# Tuning a minibinder against an antibiotic biosynthesis monooxygenase

The starting design is a 74-residue helical minibinder that settles into no reliable position on its target, an antibiotic biosynthesis monooxygenase from Pseudomonadota. All structures and binding changes described here are computed predictions, not laboratory observations.

Target sequence: MILEIAHFRIQSSADNPGFEAAFAIAQIILASMPGYLGHELHRCIEDPCEYRLLVHWNTVQDHIKGFRESARFAEWRALLQPFFAAPPSAAHYEARFTSHPSC

Starting design: SPENERIEEILSRGLRRLRRQDNPEEILKYGRAILRYLDAHSRGEPFDVEADAAKLLPENRDILREAVEGLRRV

Here is the predicted structure of the unmutated complex.
């Protein structure tokens, strides 16, 4: 299991509701992919044009070959691309330490 | 691939027009309609674009019709 962290920047914070509506649809495509284990979308509090998408995958290849090279990725990009100010970037991470507060 | 690039172009154009309206509800309806089309298409099933177009504001109905027509030609 690995974590993908993708960096999005949108053109204007006035677009936050529209971008998040488009993401609500695009996330259905993402969740349909082989090797997908879950995701979170985070909007930066200090700069609402910035987002981080966290996706857990079984393997890096499920993301880069399975998803990024698929027709489903073209559909994904088409829903979100009109909002982007700059090309998204992403990197992959292995968990080294995990801690959760007691409820 | 050229096919994936055409799909992206078609869908992005429709969303760009809706984005200028700043109407999240219309974006949601458009996106759901596109997902329904793609699902029907993957199963070789017919798709009635008019059922989804009727949920949009009148000025946005052609945006969806044009997108679906373009996708059918890919």

Each candidate makes one substitution in the working design, the best binder so far, and is compared with it.

1. The first candidate has glutamate in place of Arg19, in the binder's first helix, where no contacts can yet be assigned. It is predicted to bind more weakly. The charge is reversed, but the binder's placement remains uncertain, so no particular interaction explains the loss.

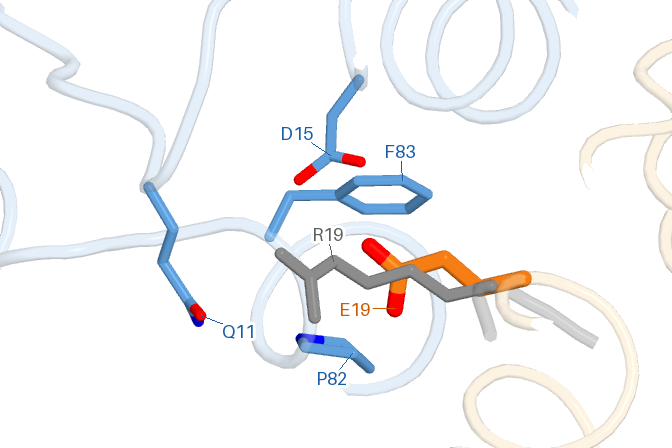
Glutamate (orange) in place of Arg19 (gray), with target residues Gln11, Asp15, Pro82 and Phe83 in blue. In every panel, a dashed line is a polar contact in that particular model; the description keeps to bonds found in a majority of the models.

2. Tryptophan goes in place of Leu35, a second-helix residue with no established partner. This is predicted to impair binding. The binder still has no dependable position, leaving it unclear whether the bulky ring is responsible.

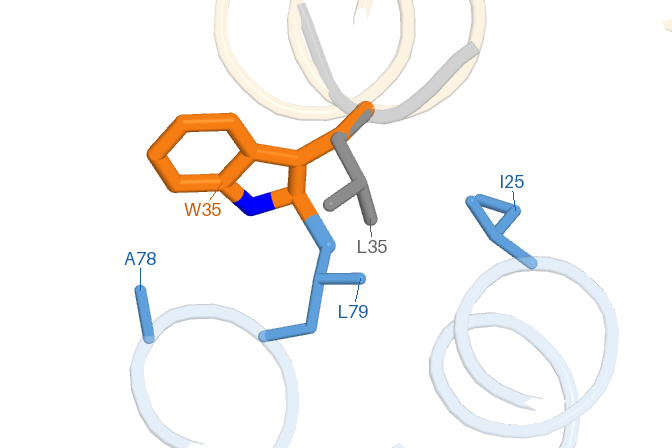
Tryptophan in place of Leu35, with the old binder laid onto the new pose near target Ile25, Ala78 and Leu79.

3. Serine in place of Asn4 shortens a polar side chain in the first helix, its contacts also unknown. The candidate is expected to be a weaker binder, and no trustworthy interface emerges to show why.

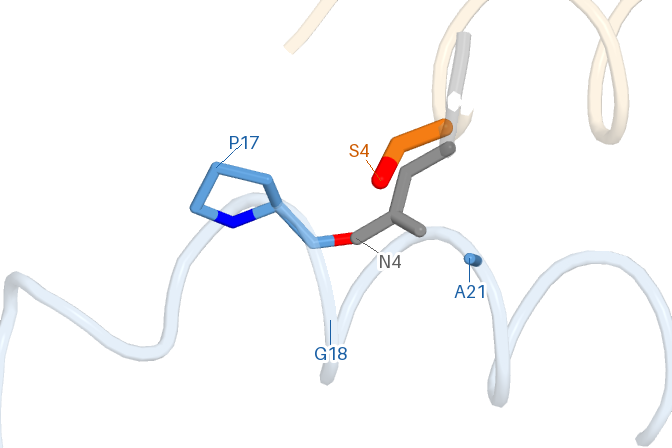
Serine in place of Asn4, with the old binder laid onto the new pose near target Pro17, Gly18 and Ala21.

4. Methionine in place of Ser12 puts a long, nonpolar side chain at another first-helix position without assigned contacts. Weaker binding is predicted. The placement stays unresolved, and so does the cause.

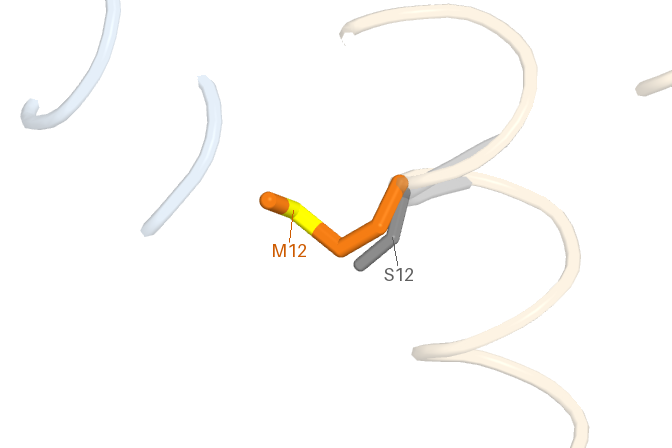
Methionine in place of Ser12, with the old binder laid onto the new pose and no target residue close enough to draw.

5. Aspartate in place of Asn4, whose partners are still undefined, adds a negative charge with little change in shape. The substitution is predicted to be damaging. Neither replacement matches asparagine here, though there are no reliable contacts to explain the preference.

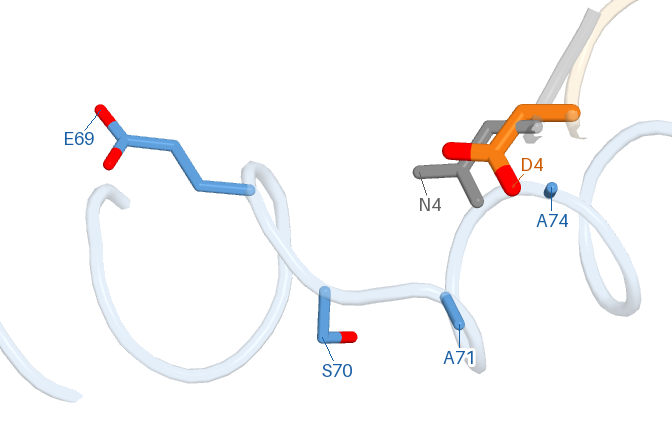
Aspartate in place of Asn4, with target Glu69, Ser70, Ala71 and Ala74.

6. Valine goes in place of Arg32, in the second helix of the still unplaced starting design. The candidate is predicted to bind far more tightly and becomes the working design. The binder now has a well-defined position, yet Val32 only grazes target Ile25. The gain may therefore come mostly from removing arginine, whose long, charged side chain would be costly to bury against a nonpolar surface.

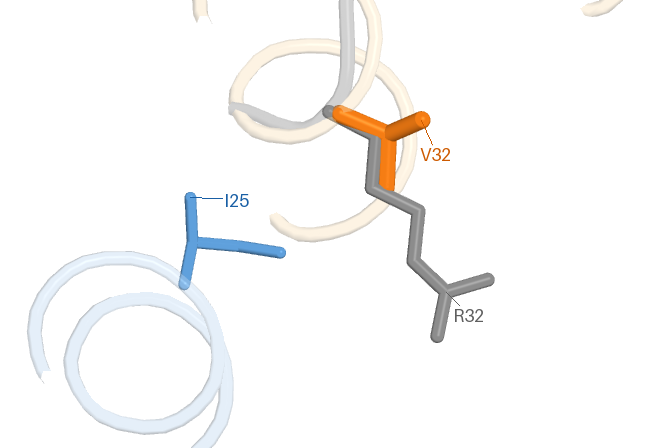
Valine in place of Arg32, beside target Ile25.

7. Next comes alanine in place of Pro24, which lies at the start of the second helix against target Pro17 and Gly18. This is predicted to be tolerated, with binding about the same, and the working design keeps proline. Alanine touches only Pro17, suggesting that a small nonpolar contact is enough here.

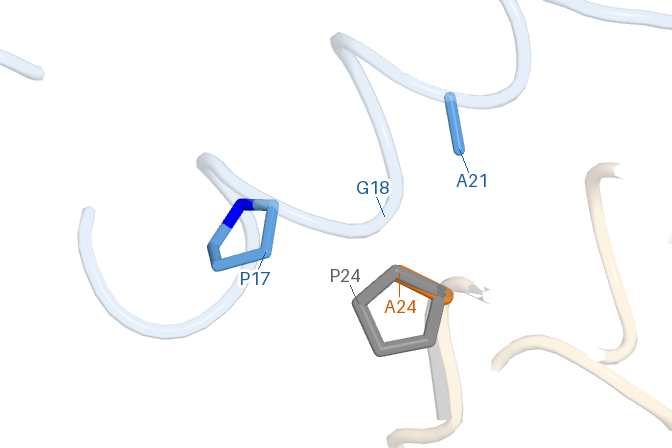
Alanine in place of Pro24, with target Pro17, Gly18 and Ala21.

8. Histidine goes in place of Asp22, a loop residue that just brushes target Ala14. The substitution is predicted to improve binding greatly and is carried forward with Val32. His22 forms a hydrogen bond to target Asp15, while binder Pro24 loses contact with target Gly18. The likely benefit is that a hydrogen-bond donor replaces a negative charge near an acidic target residue.

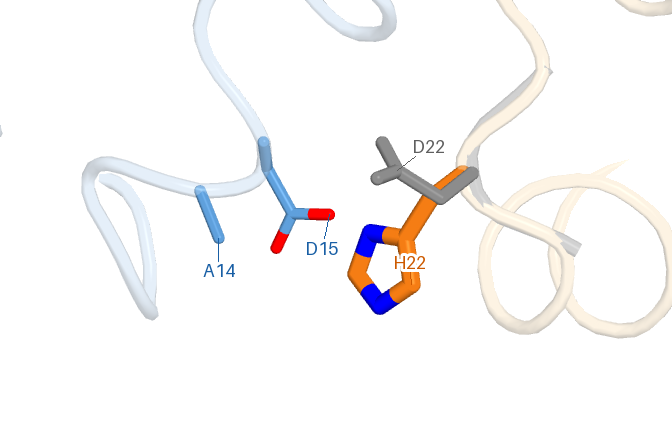
Histidine in place of Asp22, with target Ala14 and Asp15.

9. This candidate has phenylalanine in place of Ile27, a second-helix residue nestled among target Gly18, Ala21, Ala22 and Phe83. It is expected to be a much weaker binder. Its position on the target becomes uncertain, perhaps because a space that suits isoleucine cannot hold a rigid aromatic ring.

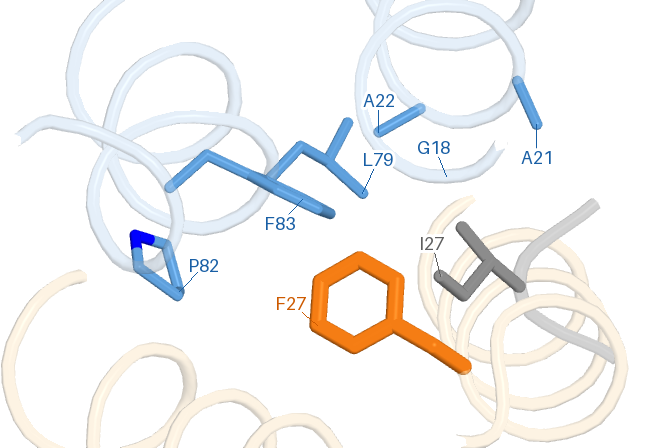
Phenylalanine in place of Ile27, with target residues including Gly18, Ala21, Ala22 and Phe83.

10. Aspartate goes in place of Ser12, which in the working design rests against target Ala78 and Pro82. A large loss of binding is predicted, and the binder can no longer be placed reliably. A carboxylate here would probably shed water without finding a compensating partner on either nonpolar side chain.

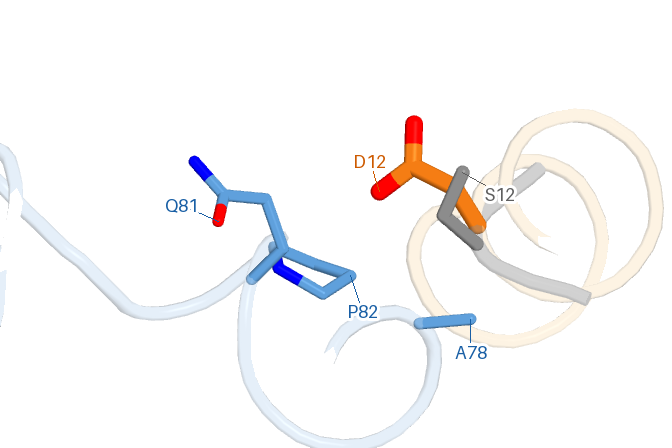
Aspartate in place of Ser12, with target Ala78, Gln81 and Pro82.

11. Glutamine in place of Glu8 alters a first-helix residue that touches target Arg77 and Ala78 and forms a salt bridge with the arginine. The candidate is predicted to bind far more weakly. Glutamine still reaches both residues, but the salt bridge is gone. Since the two side chains are nearly the same size, charge appears to be what matters.

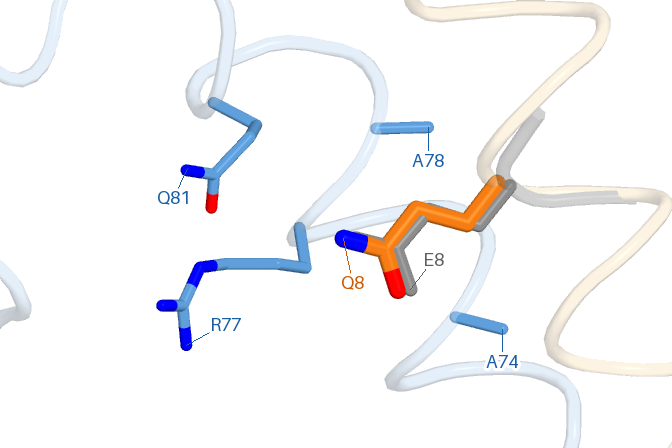
Glutamine in place of Glu8, with target Ala74, Arg77, Ala78 and Gln81.

12. Arginine goes in place of Leu11, which leans from the first helix onto target Glu75 and Ala78. This is predicted to be severely damaging, and no dependable arrangement remains. A nearby glutamate does not guarantee a salt bridge: leucine probably covers nonpolar atoms in a space poorly suited to a longer, charged group.

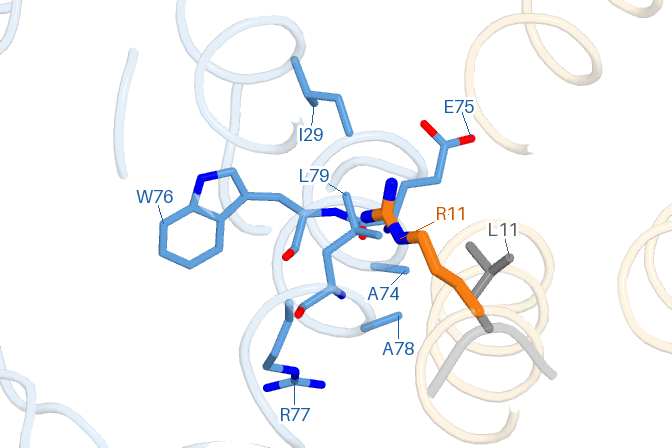
Arginine in place of Leu11, laid onto the earlier design's pose, with target residues including Glu75, Ala78 and Leu79.

13. Phenylalanine is tried in place of Leu35, which now meets target Ile25, Ile28 and Ile29. Predicted binding falls sharply, and the binder's placement becomes doubtful. Both side chains are hydrophobic, so this isoleucine patch seems to select for shape. The earlier tryptophan result, although from a different background, also fits a dislike of large rings.

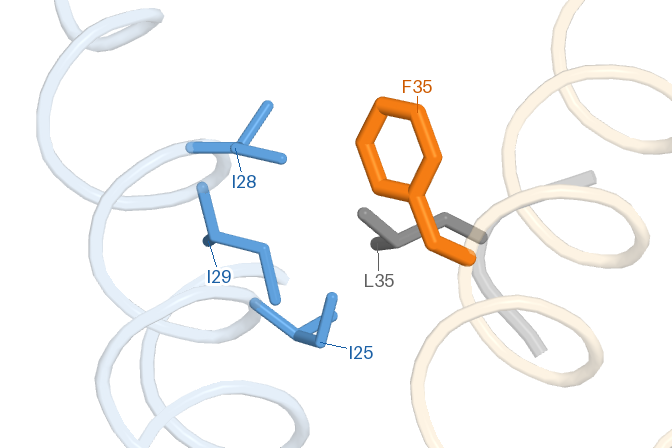
Phenylalanine in place of Leu35, with target Ile25, Ile28 and Ile29.

14. Lysine goes in place of Pro24, whose contact in the working design is target Pro17. The candidate is expected to be a far weaker binder and has no settled position. Given that alanine is tolerated, losing the proline ring is unlikely to be the whole cause. Lysine's length or charge is more plausible.

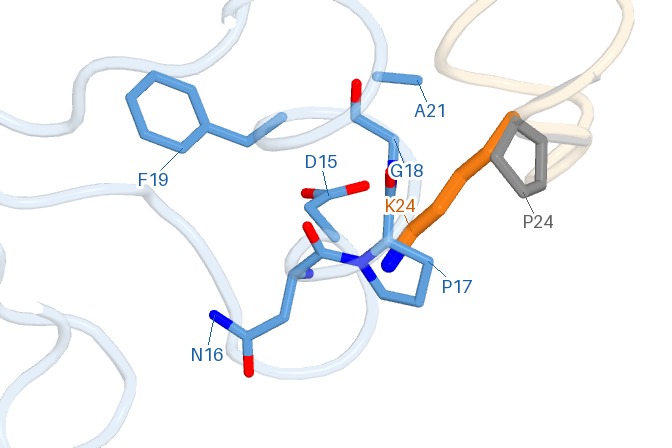
Lysine in place of Pro24, laid onto the earlier design's pose, with target residues including Asp15, Pro17, Gly18 and Ala21.

15. Methionine in place of Pro24 brings a long but neutral side chain to the same contact with target Pro17. It is predicted to impair binding greatly. Methionine touches target Pro17 and Ala21, and binder Leu28 also gains contact with Ala21, so the contacts alone do not explain the loss. Taken together, the variants suggest that position 24 needs to be compact.

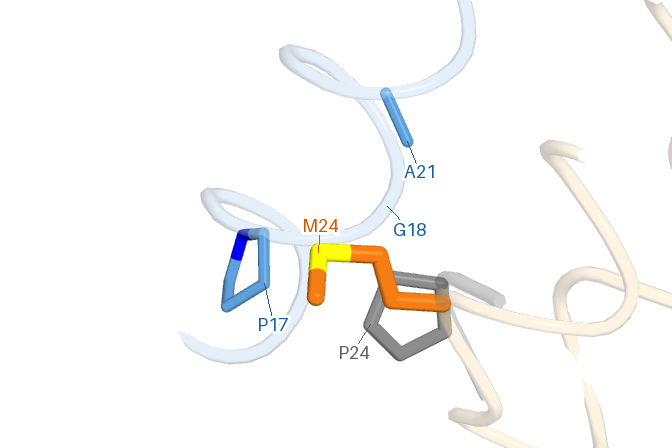
Methionine in place of Pro24, with target Pro17, Gly18 and Ala21.

16. Valine goes in place of Leu28, a second-helix residue lying against target Ile25. This candidate is predicted to bind more weakly. Valine meets target Ala21 instead, probably because it is too short to cover the isoleucine. It is also generally less favorable in a helix than leucine.

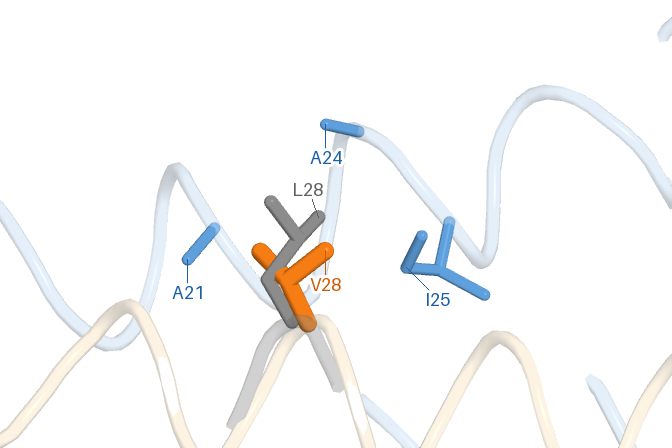
Valine in place of Leu28, with target Ala21, Ala24 and Ile25.

17. Methionine is put in place of Leu15, where the first helix meets target Leu79, Pro82 and Phe83. The substitution is predicted to be advantageous and joins the working design. The partners are unchanged and offer no direct explanation, though a flexible, unbranched chain may fit this hydrophobic patch more closely.

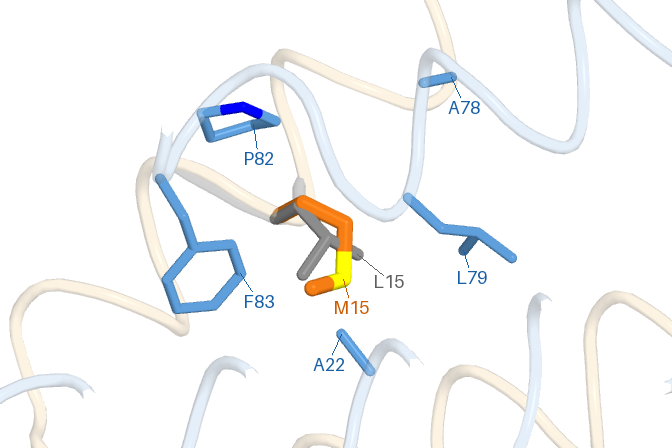
Methionine in place of Leu15, with target Ala22, Ala78, Leu79, Pro82 and Phe83.

18. Isoleucine then goes in place of Met15, against target Leu79, Pro82 and Phe83. Predicted binding is essentially unchanged, so methionine stays. Isoleucine keeps the same partners despite being branched, which argues against flexibility as the reason for methionine's advantage. Both may simply fill this space better than leucine.

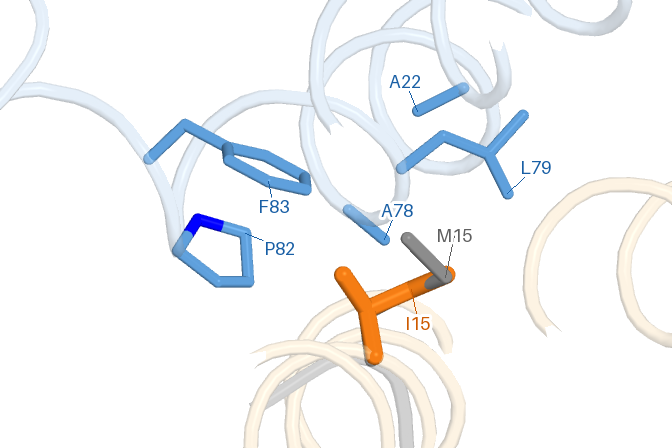
Isoleucine in place of Met15, with target Ala22, Ala78, Leu79, Pro82 and Phe83.

19. Alanine in place of Leu28 shortens the side chain that covers target Ile25. The result is expected to be a weaker binder, and leucine is retained. Alanine only skims target Ala21 and Ile25. Because alanine is at home in helices, insufficient reach is the simpler explanation for both this result and valine's.

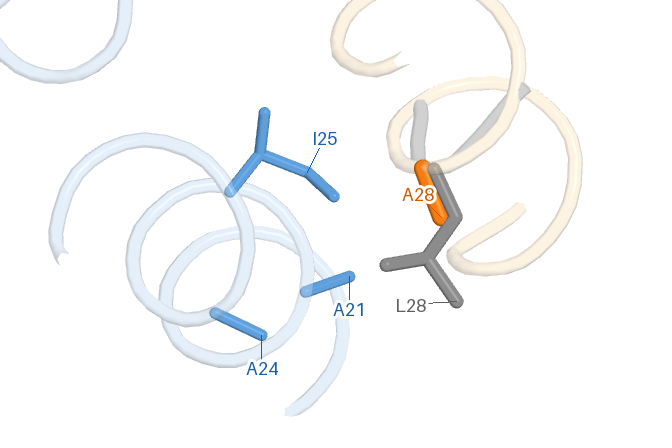
Alanine in place of Leu28, with target Ala21, Ala24 and Ile25.

The best design overall is candidate 17, with valine in place of Arg32, histidine in place of Asp22 and methionine in place of Leu15. It is predicted to bind far more tightly than the starting design, through a confidently modelled interface.

Final design: SPENERIEEILSRGMRRLRRQHNPEEILKYGVAILRYLDAHSRGEPFDVEADAAKLLPENRDILREAVEGLRRV

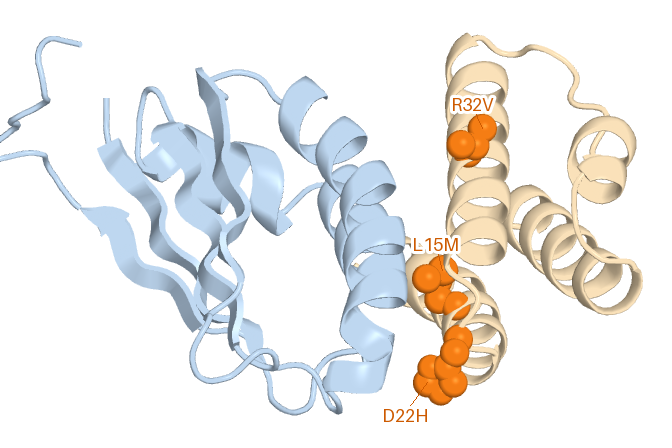
The final complex, with the target pale blue, the binder pale orange and the side chains that differ from the start as orange spheres.

The predictions favor a binder that lays two helices across this target's largely nonpolar helical surface, with charged residues meeting opposite charges. On the first helix, that means a negative charge at position 8 for target Arg77, leucine at 11, a small neutral serine at 12, and methionine or isoleucine at 15 for target Leu79, Pro82 and Phe83. Asn4, against target Ala71 and Ala74, is worth keeping. So is Arg19, which in the final model forms a hydrogen bond to target Gln11 and a salt bridge with target Asp15.

On the second helix, the predictions favor a compact residue at 24 beside target Pro17, isoleucine at 27 against target Gly18, Ala21 and Ala22, and leucines at 28 and 35 over the patch around target Ile25. Binder Leu38 also touches target Glu75, as first-helix Arg16 does target Pro82, but neither is varied. Val32 and His22 are not among the final model's main contacts, so their value may lie largely in the charges they remove.

The choices to avoid, by the same predictions, are acidic residues at 12, 19 and 22, arginine at 11 or 32, and loss of the charge at 8. Size matters too: aromatic rings at 27 or 35, long side chains at 24 and short ones at 28 are all expected to weaken binding.